# Shaping a nanobody against a Prevotella toxin

The target is a type II toxin-antitoxin system RelE/ParE family toxin from Prevotella.

Target sequence: MARLIEFSRRSTGQLQKILTFYDERNGSDNYSRHFLKCLLEDVHRIAQTPTASSPSTRSDVRFFYLMGFTIIFRYNSKRVIVLSIRSSARKPLKIYQIK

Starting nanobody, numbered sequentially along the chain: QVQLQESGGGLVQAGGSLRLSCAASGTTSSIFIMGWYRQAPGKERELVAGITSNGLTIYADSVKSRFTISRDNAKNTVYLQMNSLKPEDTAVYYCAALTSGGSGTLYWGQGTQVTVSS

Here is the predicted structure of the unmutated complex.
Amino acid sequence: MARLIEFSRRSTGQLQKILTFYDERNGSDNYSRHFLKCLLEDVHRIAQTPTASSPSTRSDVRFFYLMGFTIIFRYNSKRVIVLSIRSSARKPLKIYQIK
Amino acid sequence: QVQLQESGGGLVQAGGSLRLSCAASGTTSSIFIMGWYRQAPGKERELVAGITSNGLTIYADSVKSRFTISRDNAKNTVYLQMNSLKPEDTAVYYCAALTSGGSGTLYWGQGTQVTVSS
Repeated sequence: MARLIEFSRRSTGQLQKILTFYDERNGSDNYSRHFLKCLLEDVHRIAQTPTASSPSTRSDVRFFYLMGFTIIFRYNSKRVIVLSIRSSARKPLKIYQIK
Repeated sequence: QVQLQESGGGLVQAGGSLRLSCAASGTTSSIFIMGWYRQAPGKERELVAGITSNGLTIYADSVKSRFTISRDNAKNTVYLQMNSLKPEDTAVYYCAALTSGGSGTLYWGQGTQVTVSS
């Protein structure tokens, strides 16, 4: 059975900012459409198979890459929670812990 | 807790059209994204179309130009206009909604059968 999918307040806000930023910068919504489509497809897949991703320093926190962003999520047997969506140019060490 | 109520499925001949509707009710949470997934027998559920509260739309490549998603924010209702239907569009279609604020959750409807005959 597929896990419930949740987005934290932080990750929902980050997603909204990413979509708004690229629409305004590019003068079109093609990038935003592609990013959102791929994100929803990937999160749906991860909810079925969370281990099809990269591990972090925490056993219940994993991540994957999408279009220059790092998507960090937590999971258990019932849920997948997207915690953060941030630029992959940021330093990855210790950012996968809570804080 | 959000409840999703789908309608509009049915049997149609190839080349025909159907319009699916899905109304969201329940908690006072804002709904950021609404959309449609489908699952054919023996296949995994796949994204069909989605729309954000500010009108950004996405489509699977297999349905682009044939399907149109739209949304009435005042009614928390999403619509899927399906034109030029093909037998390969036969599936159970599931409404989905992602709430915003707090802990956003992706909710699912019970599904509505769409069957396209040759």

Every structure and binding outcome here comes from computation rather than measurement.

## CDR1 position 33 and the other loops

Is binding preserved, improved or reduced following the nanobody mutations I33T and Y59D?

Prediction: Greatly reduced. In the starting nanobody, I33 in CDR1 rests against target L36, while Y59 in CDR2 only grazes target K37. The mutant cannot be placed reliably on the toxin. Polar threonine may suit a leucine neighbour poorly, but either mutation could be responsible. The starting design remains the running best.

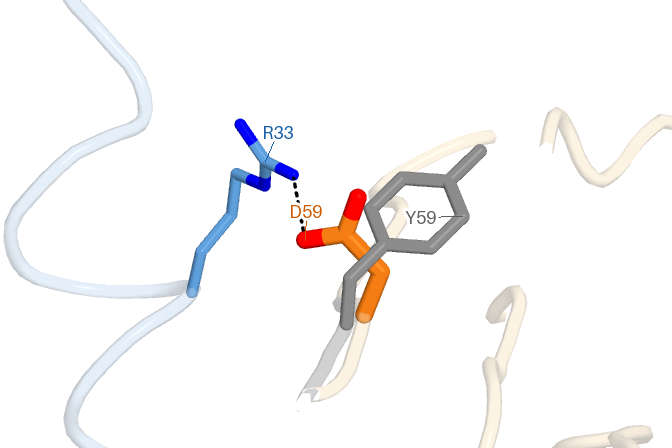
Y59D is shown near target R33, with the old side chain gray, the new one orange and the target blue. Each close-up shows one of several predicted models, with close polar atoms joined by dashes; a bond that most other predictions lack is treated as absent in the text.

What do I33L and G102L do to recognition of the target?

Prediction: Recognition suffers. Before mutation, binder I33 meets target L36, and G102 in CDR3 shares a backbone hydrogen bond with target R9. The new contacts are uncertain. Leucine keeps position 33 hydrophobic, so the cost may lie in its different shape or in losing glycine's flexibility at 102.

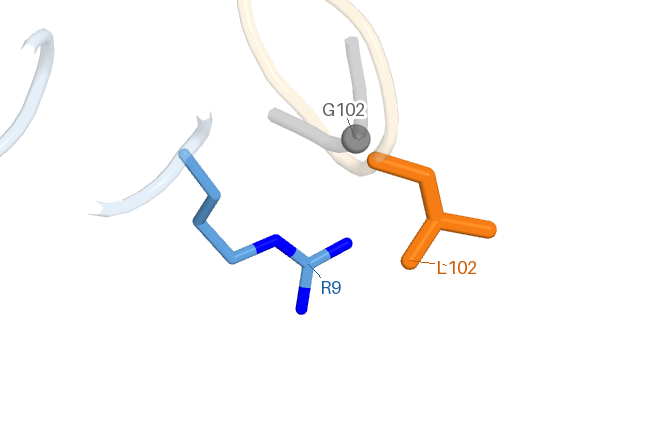
G102L is shown with target R9.

Relative to the running best, is the mutant with I33T and G102L a tighter or a looser binder?

Prediction: Much looser. No dependable model shows what becomes of the contacts with target L36 and R9. This mutant differs from the previous one only at binder position 33 and fares worse, suggesting that the site prefers a hydrophobic side chain to a smaller, polar one.

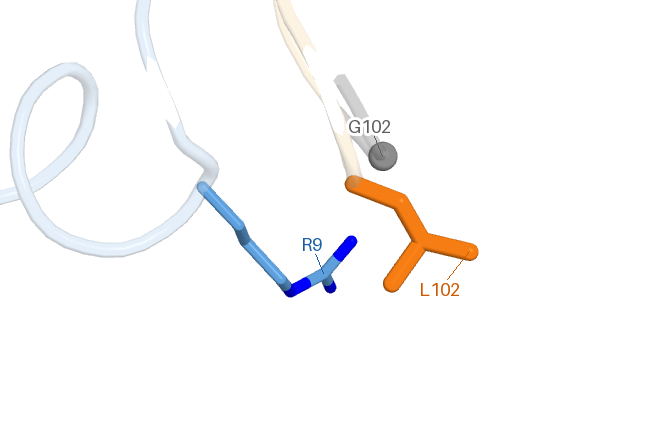
G102L in this mutant appears beside target R9.

Does binding rise after I33D and G102D?

Prediction: No, it falls sharply. Aspartate at binder position 102 could in principle pair with target R9, but no convincing complex emerges. Replacing binder I33 with a charged residue beside target L36 is one plausible cost.

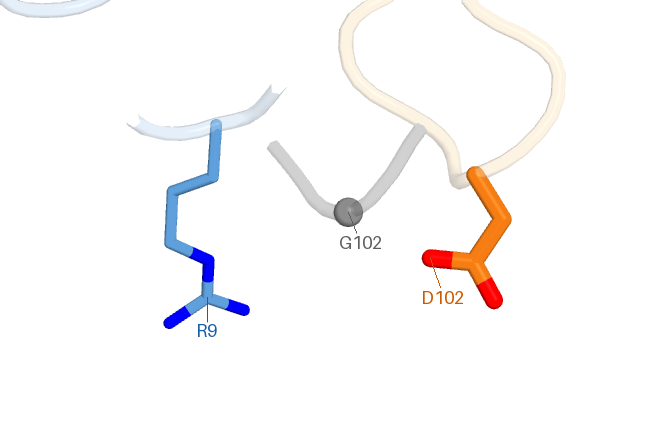
G102D is shown near target R9, with the mutant laid onto the running best's pose.

## CDR2 and the CDR3 backbone

If L56W, G102H, S103N and G104H are made, does binding suffer?

Prediction: Yes, severely. Binder L56 lies among target L19, D29, S32 and R33, while binder G102, S103 and G104 hydrogen-bond to target R9, E6 and F7, respectively. The mutant's placement is unresolved. Larger side chains may crowd either patch.

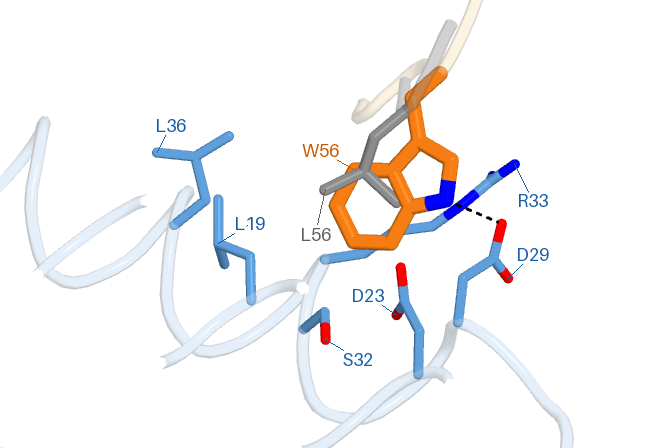
L56W is shown among target L19, D23, D29, S32, R33 and L36.

Is binding preserved, improved or reduced following F32K, I58F, L98M and G104V?

Prediction: Greatly reduced. Binder F32 covers target L15 and Q16, and binder I58 lies against target R33, L36 and K37. Binder L98 and G104 both engage target F7. With so much altered and no trustworthy new structure, the loss cannot be assigned to one mutation.

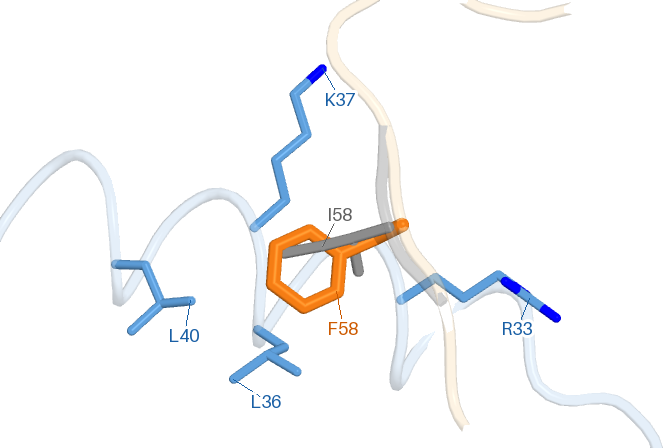
I58F is shown with target R33, L36, K37 and L40, with the mutant laid onto the running best's pose.

How do L56T and G104L affect recognition?

Prediction: Recognition suffers badly. The mutant has no well-defined binding position. Threonine may fill less of the space that binder L56 occupies beside target L19, and leucine at 104 may disturb the backbone pairing with target F7.

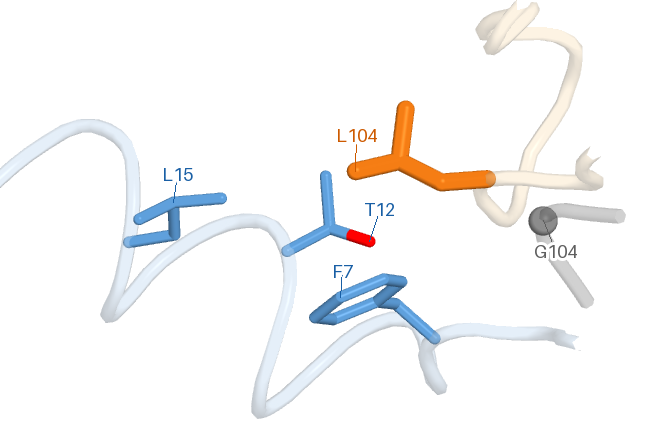
G104L is shown with target F7, T12 and L15.

Is the mutant with L56S and T57N tighter or looser than the running best?

Prediction: Much looser. Both original residues engage target R33, L56 through packing and T57 through hydrogen bonds. Their replacements cannot be located confidently, but small, polar serine probably gives up much of leucine's packing.

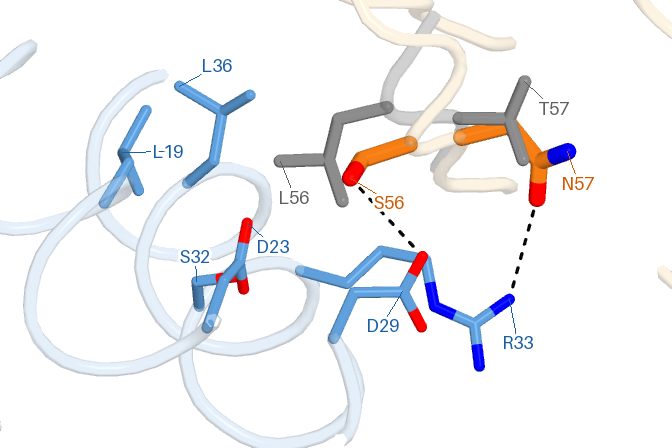
L56S and T57N are shown among target L19, D23, D29, S32, R33 and L36.

## CDR3 side chains and CDR1 position 32

Does binding rise after S103M and L106F?

Prediction: Yes, it rises. Binder M103 lies against target E6, replacing serine's hydrogen bond. Binder F106 keeps leucine's backbone bond and packing with target I5, and also reaches target F7, L40 and H44. The ring plausibly fills space between strand and helix, although M103 may contribute too.

Elsewhere, binder Y37 gains contact with target H44, and binder R45 gains a backbone hydrogen bond to target Q48. Binder G102 loses its bond to target R9. Both mutations carry forward into the running best.

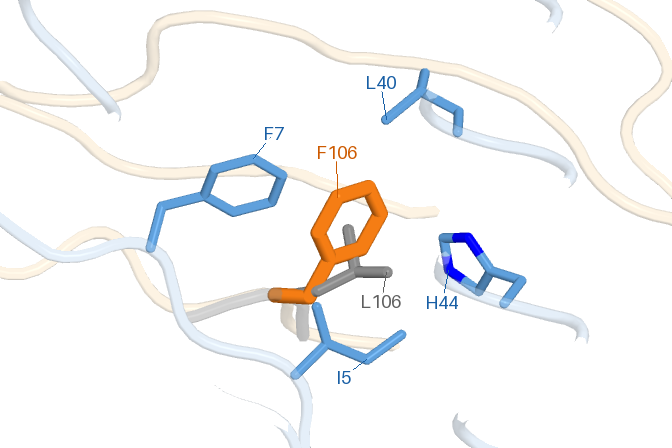
L106F is shown with target I5, F7, L40 and H44.

If F32Q and F106S are made, does binding suffer?

Prediction: Yes, heavily. The binder loses one ring against target L15 and Q16 and another against target I5, F7, L40 and H44. No reliable complex results. Lost hydrophobic packing is a likely cause, though each site's share is unknown.

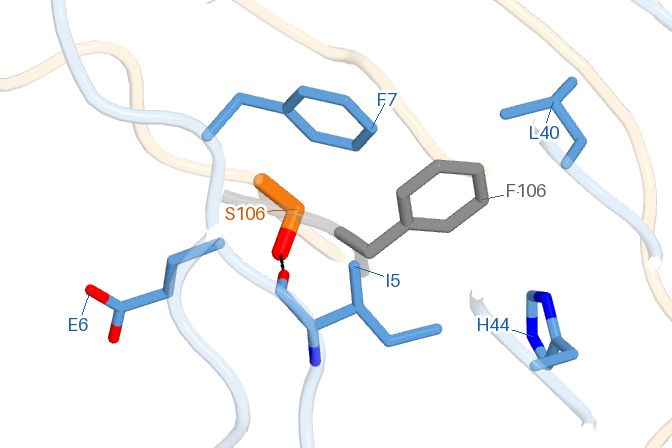
F106S is shown with target I5, E6, F7, L40 and H44.

Is binding preserved, improved or reduced following F32T, S100G, G102W and G104R?

Prediction: Greatly reduced. Binder S100 and G102 only skim the toxin, whereas F32 covers target L15 and Q16, and G104 pairs with the backbone of target F7. The new arrangement is uncertain. Removing the CDR1 ring or crowding CDR3 could each account for the drop.

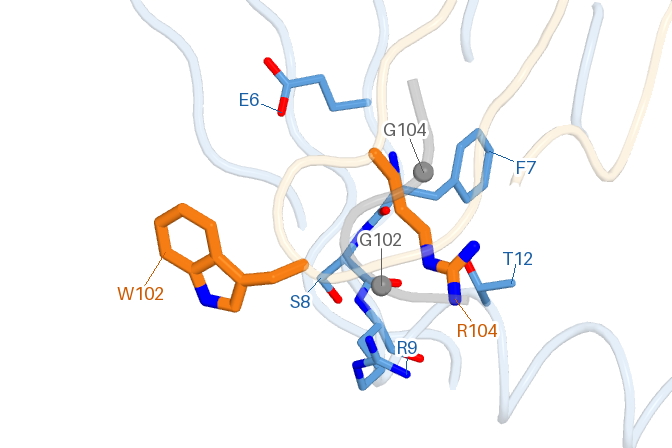
G104R and G102W are shown with target E6, F7, S8, R9 and T12.

## The target's helical face

What do L56H and G102E do to recognition?

Prediction: Recognition suffers. Binder H56 still meets target L19 and adds packing and a hydrogen bond with target D23, but gives up leucine's contacts with target D29, S32 and R33. Binder E102 stays peripheral, forming no salt bridge with target R9. Binder R45 and T57 also each lose a hydrogen bond, to target Q48 and R33 respectively. The new bond apparently does not repay these losses.

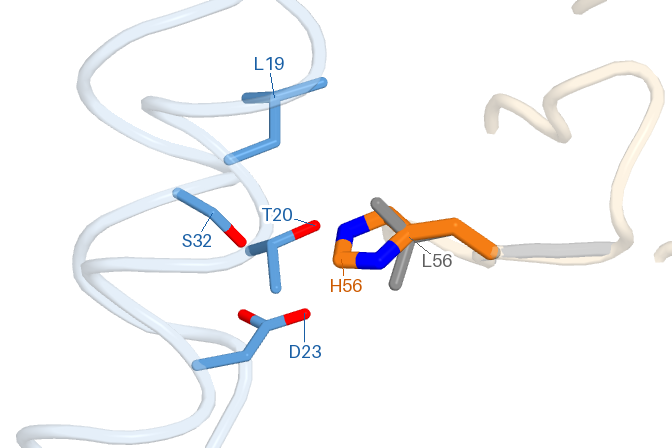
L56H is shown with target L19, T20, D23 and S32, with the old binder laid onto the new pose.

Is the mutant with T57A, I58T, Y59F and F106Y tighter or looser than the running best?

Prediction: Tighter. Binder T58 retains isoleucine's packing with target R33, L36 and K37 and adds a hydrogen bond to the R33 backbone. This may offset the bonds to R33 that binder A57 gives up. Binder F59, like the tyrosine before it, only brushes target K37.

Binder Y106 keeps its contacts with target I5 and L40 but loses F7 and H44. Binder L47 gains target L40, while binder R45 loses its bond to target Q48. These mixed changes single out no cause. All four mutations join the running best.

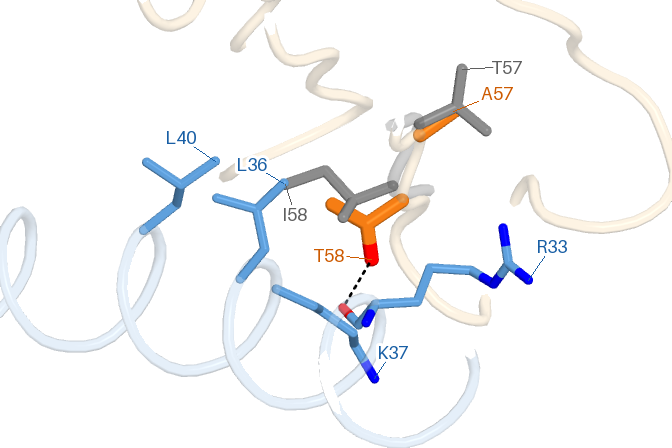
I58T and T57A are shown with target R33, L36, K37 and L40.

Does binding rise after I33L and T58S?

Prediction: No, it falls steeply. In the running best, binder I33 now touches target L40, and binder T58 sits against target R33, L36 and K37. The mutant's contacts are unresolved. Both mutations remove a branch next to the backbone, so exact shape may matter even when the chemistry stays similar.

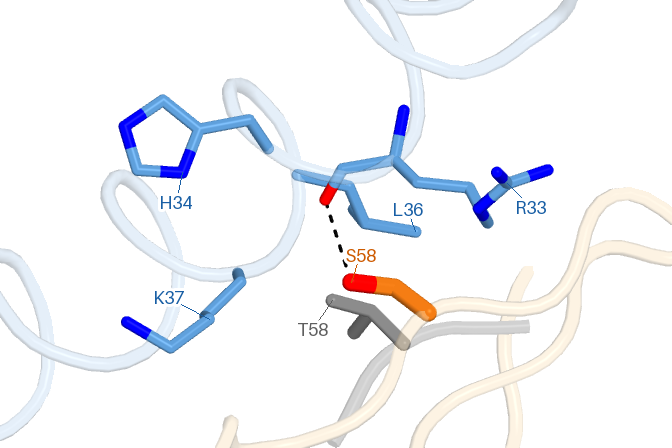
T58S is shown with target R33, H34, L36 and K37.

If F32Y and Y106W are made, does binding suffer?

Prediction: No, it improves. Binder Y32 covers target L15, Q16 and L19, as F32 does by this stage. Binder W106 preserves the backbone bond to target I5 and the packing with target I5 and L40. Larger aromatics may fit more snugly, but the unchanged contacts do not explain the gain. Both mutations enter the running best.

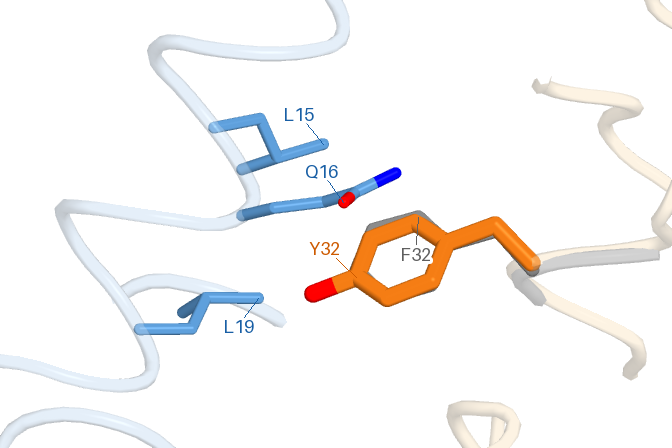
F32Y is shown with target L15, Q16 and L19.

Is binding preserved, improved or reduced following T52W and G102W?

Prediction: Greatly reduced. Binder T52 hardly reaches target L19 and L36, whereas W52 takes over target L15, Q16 and L19. Binder Y32 loses that same patch and meets target T12 instead. Binder position 102 remains marginal beside target R9. The tryptophan at 52 seems to displace a useful neighbour, though W102 may also carry a cost.

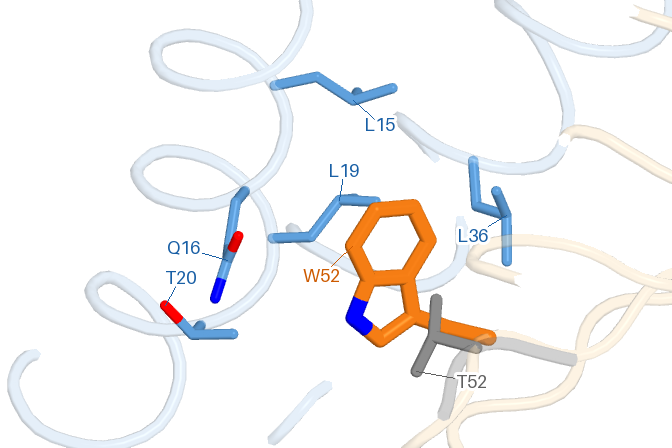
T52W is shown with target L15, Q16, L19, T20 and L36.

## The whole interface

The best design overall carries F32Y, T57A, I58T, Y59F, S103M and L106W. It has a confidently modelled interface and is predicted to bind far better than the starting nanobody.

Final sequence: QVQLQESGGGLVQAGGSLRLSCAASGTTSSIYIMGWYRQAPGKERELVAGITSNGLATFADSVKSRFTISRDNAKNTVYLQMNSLKPEDTAVYYCAALTSGGMGTWYWGQGTQVTVSS

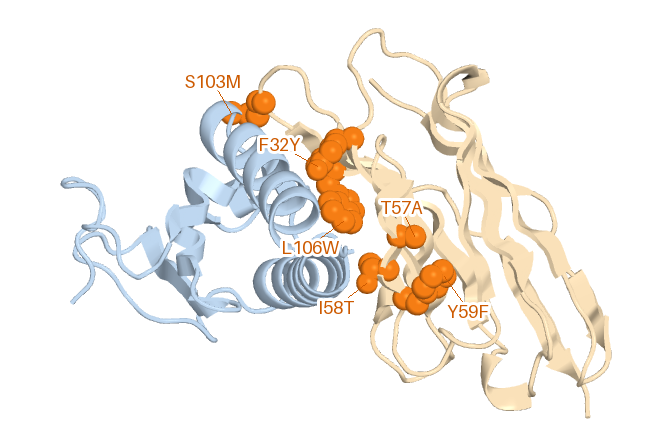
The final complex shows the target in pale blue and the binder in pale orange, with side chains that differ from the start as orange spheres.

Along the target's strand, the predictions favor backbone pairing from binder positions 104 and 106 to target F7 and I5. They favor glycine at 104 and an aromatic at 106 that spans target I5 and L40, with binder L98 and M103 lying against target F7 and E6.

On the helices, they favor an aromatic at binder position 32, hydrophobic isoleucine at 33, leucine at 56, and threonine at 58, which both packs and hydrogen-bonds. The unmutated framework completes the interface: Y37, R45 and W108 meet target H44, L47 covers target K37, L40 and E41, and D61 forms a salt bridge with target K37.

Because the mutations come in groups, advice on single positions is an inference. With that caution, the predictions disfavor removing the binder's rings at 32 and 106, placing polar residues at 33 or 56, replacing the glycines at 102 and 104, and adding bulk at 52 that competes with position 32 for the same surface.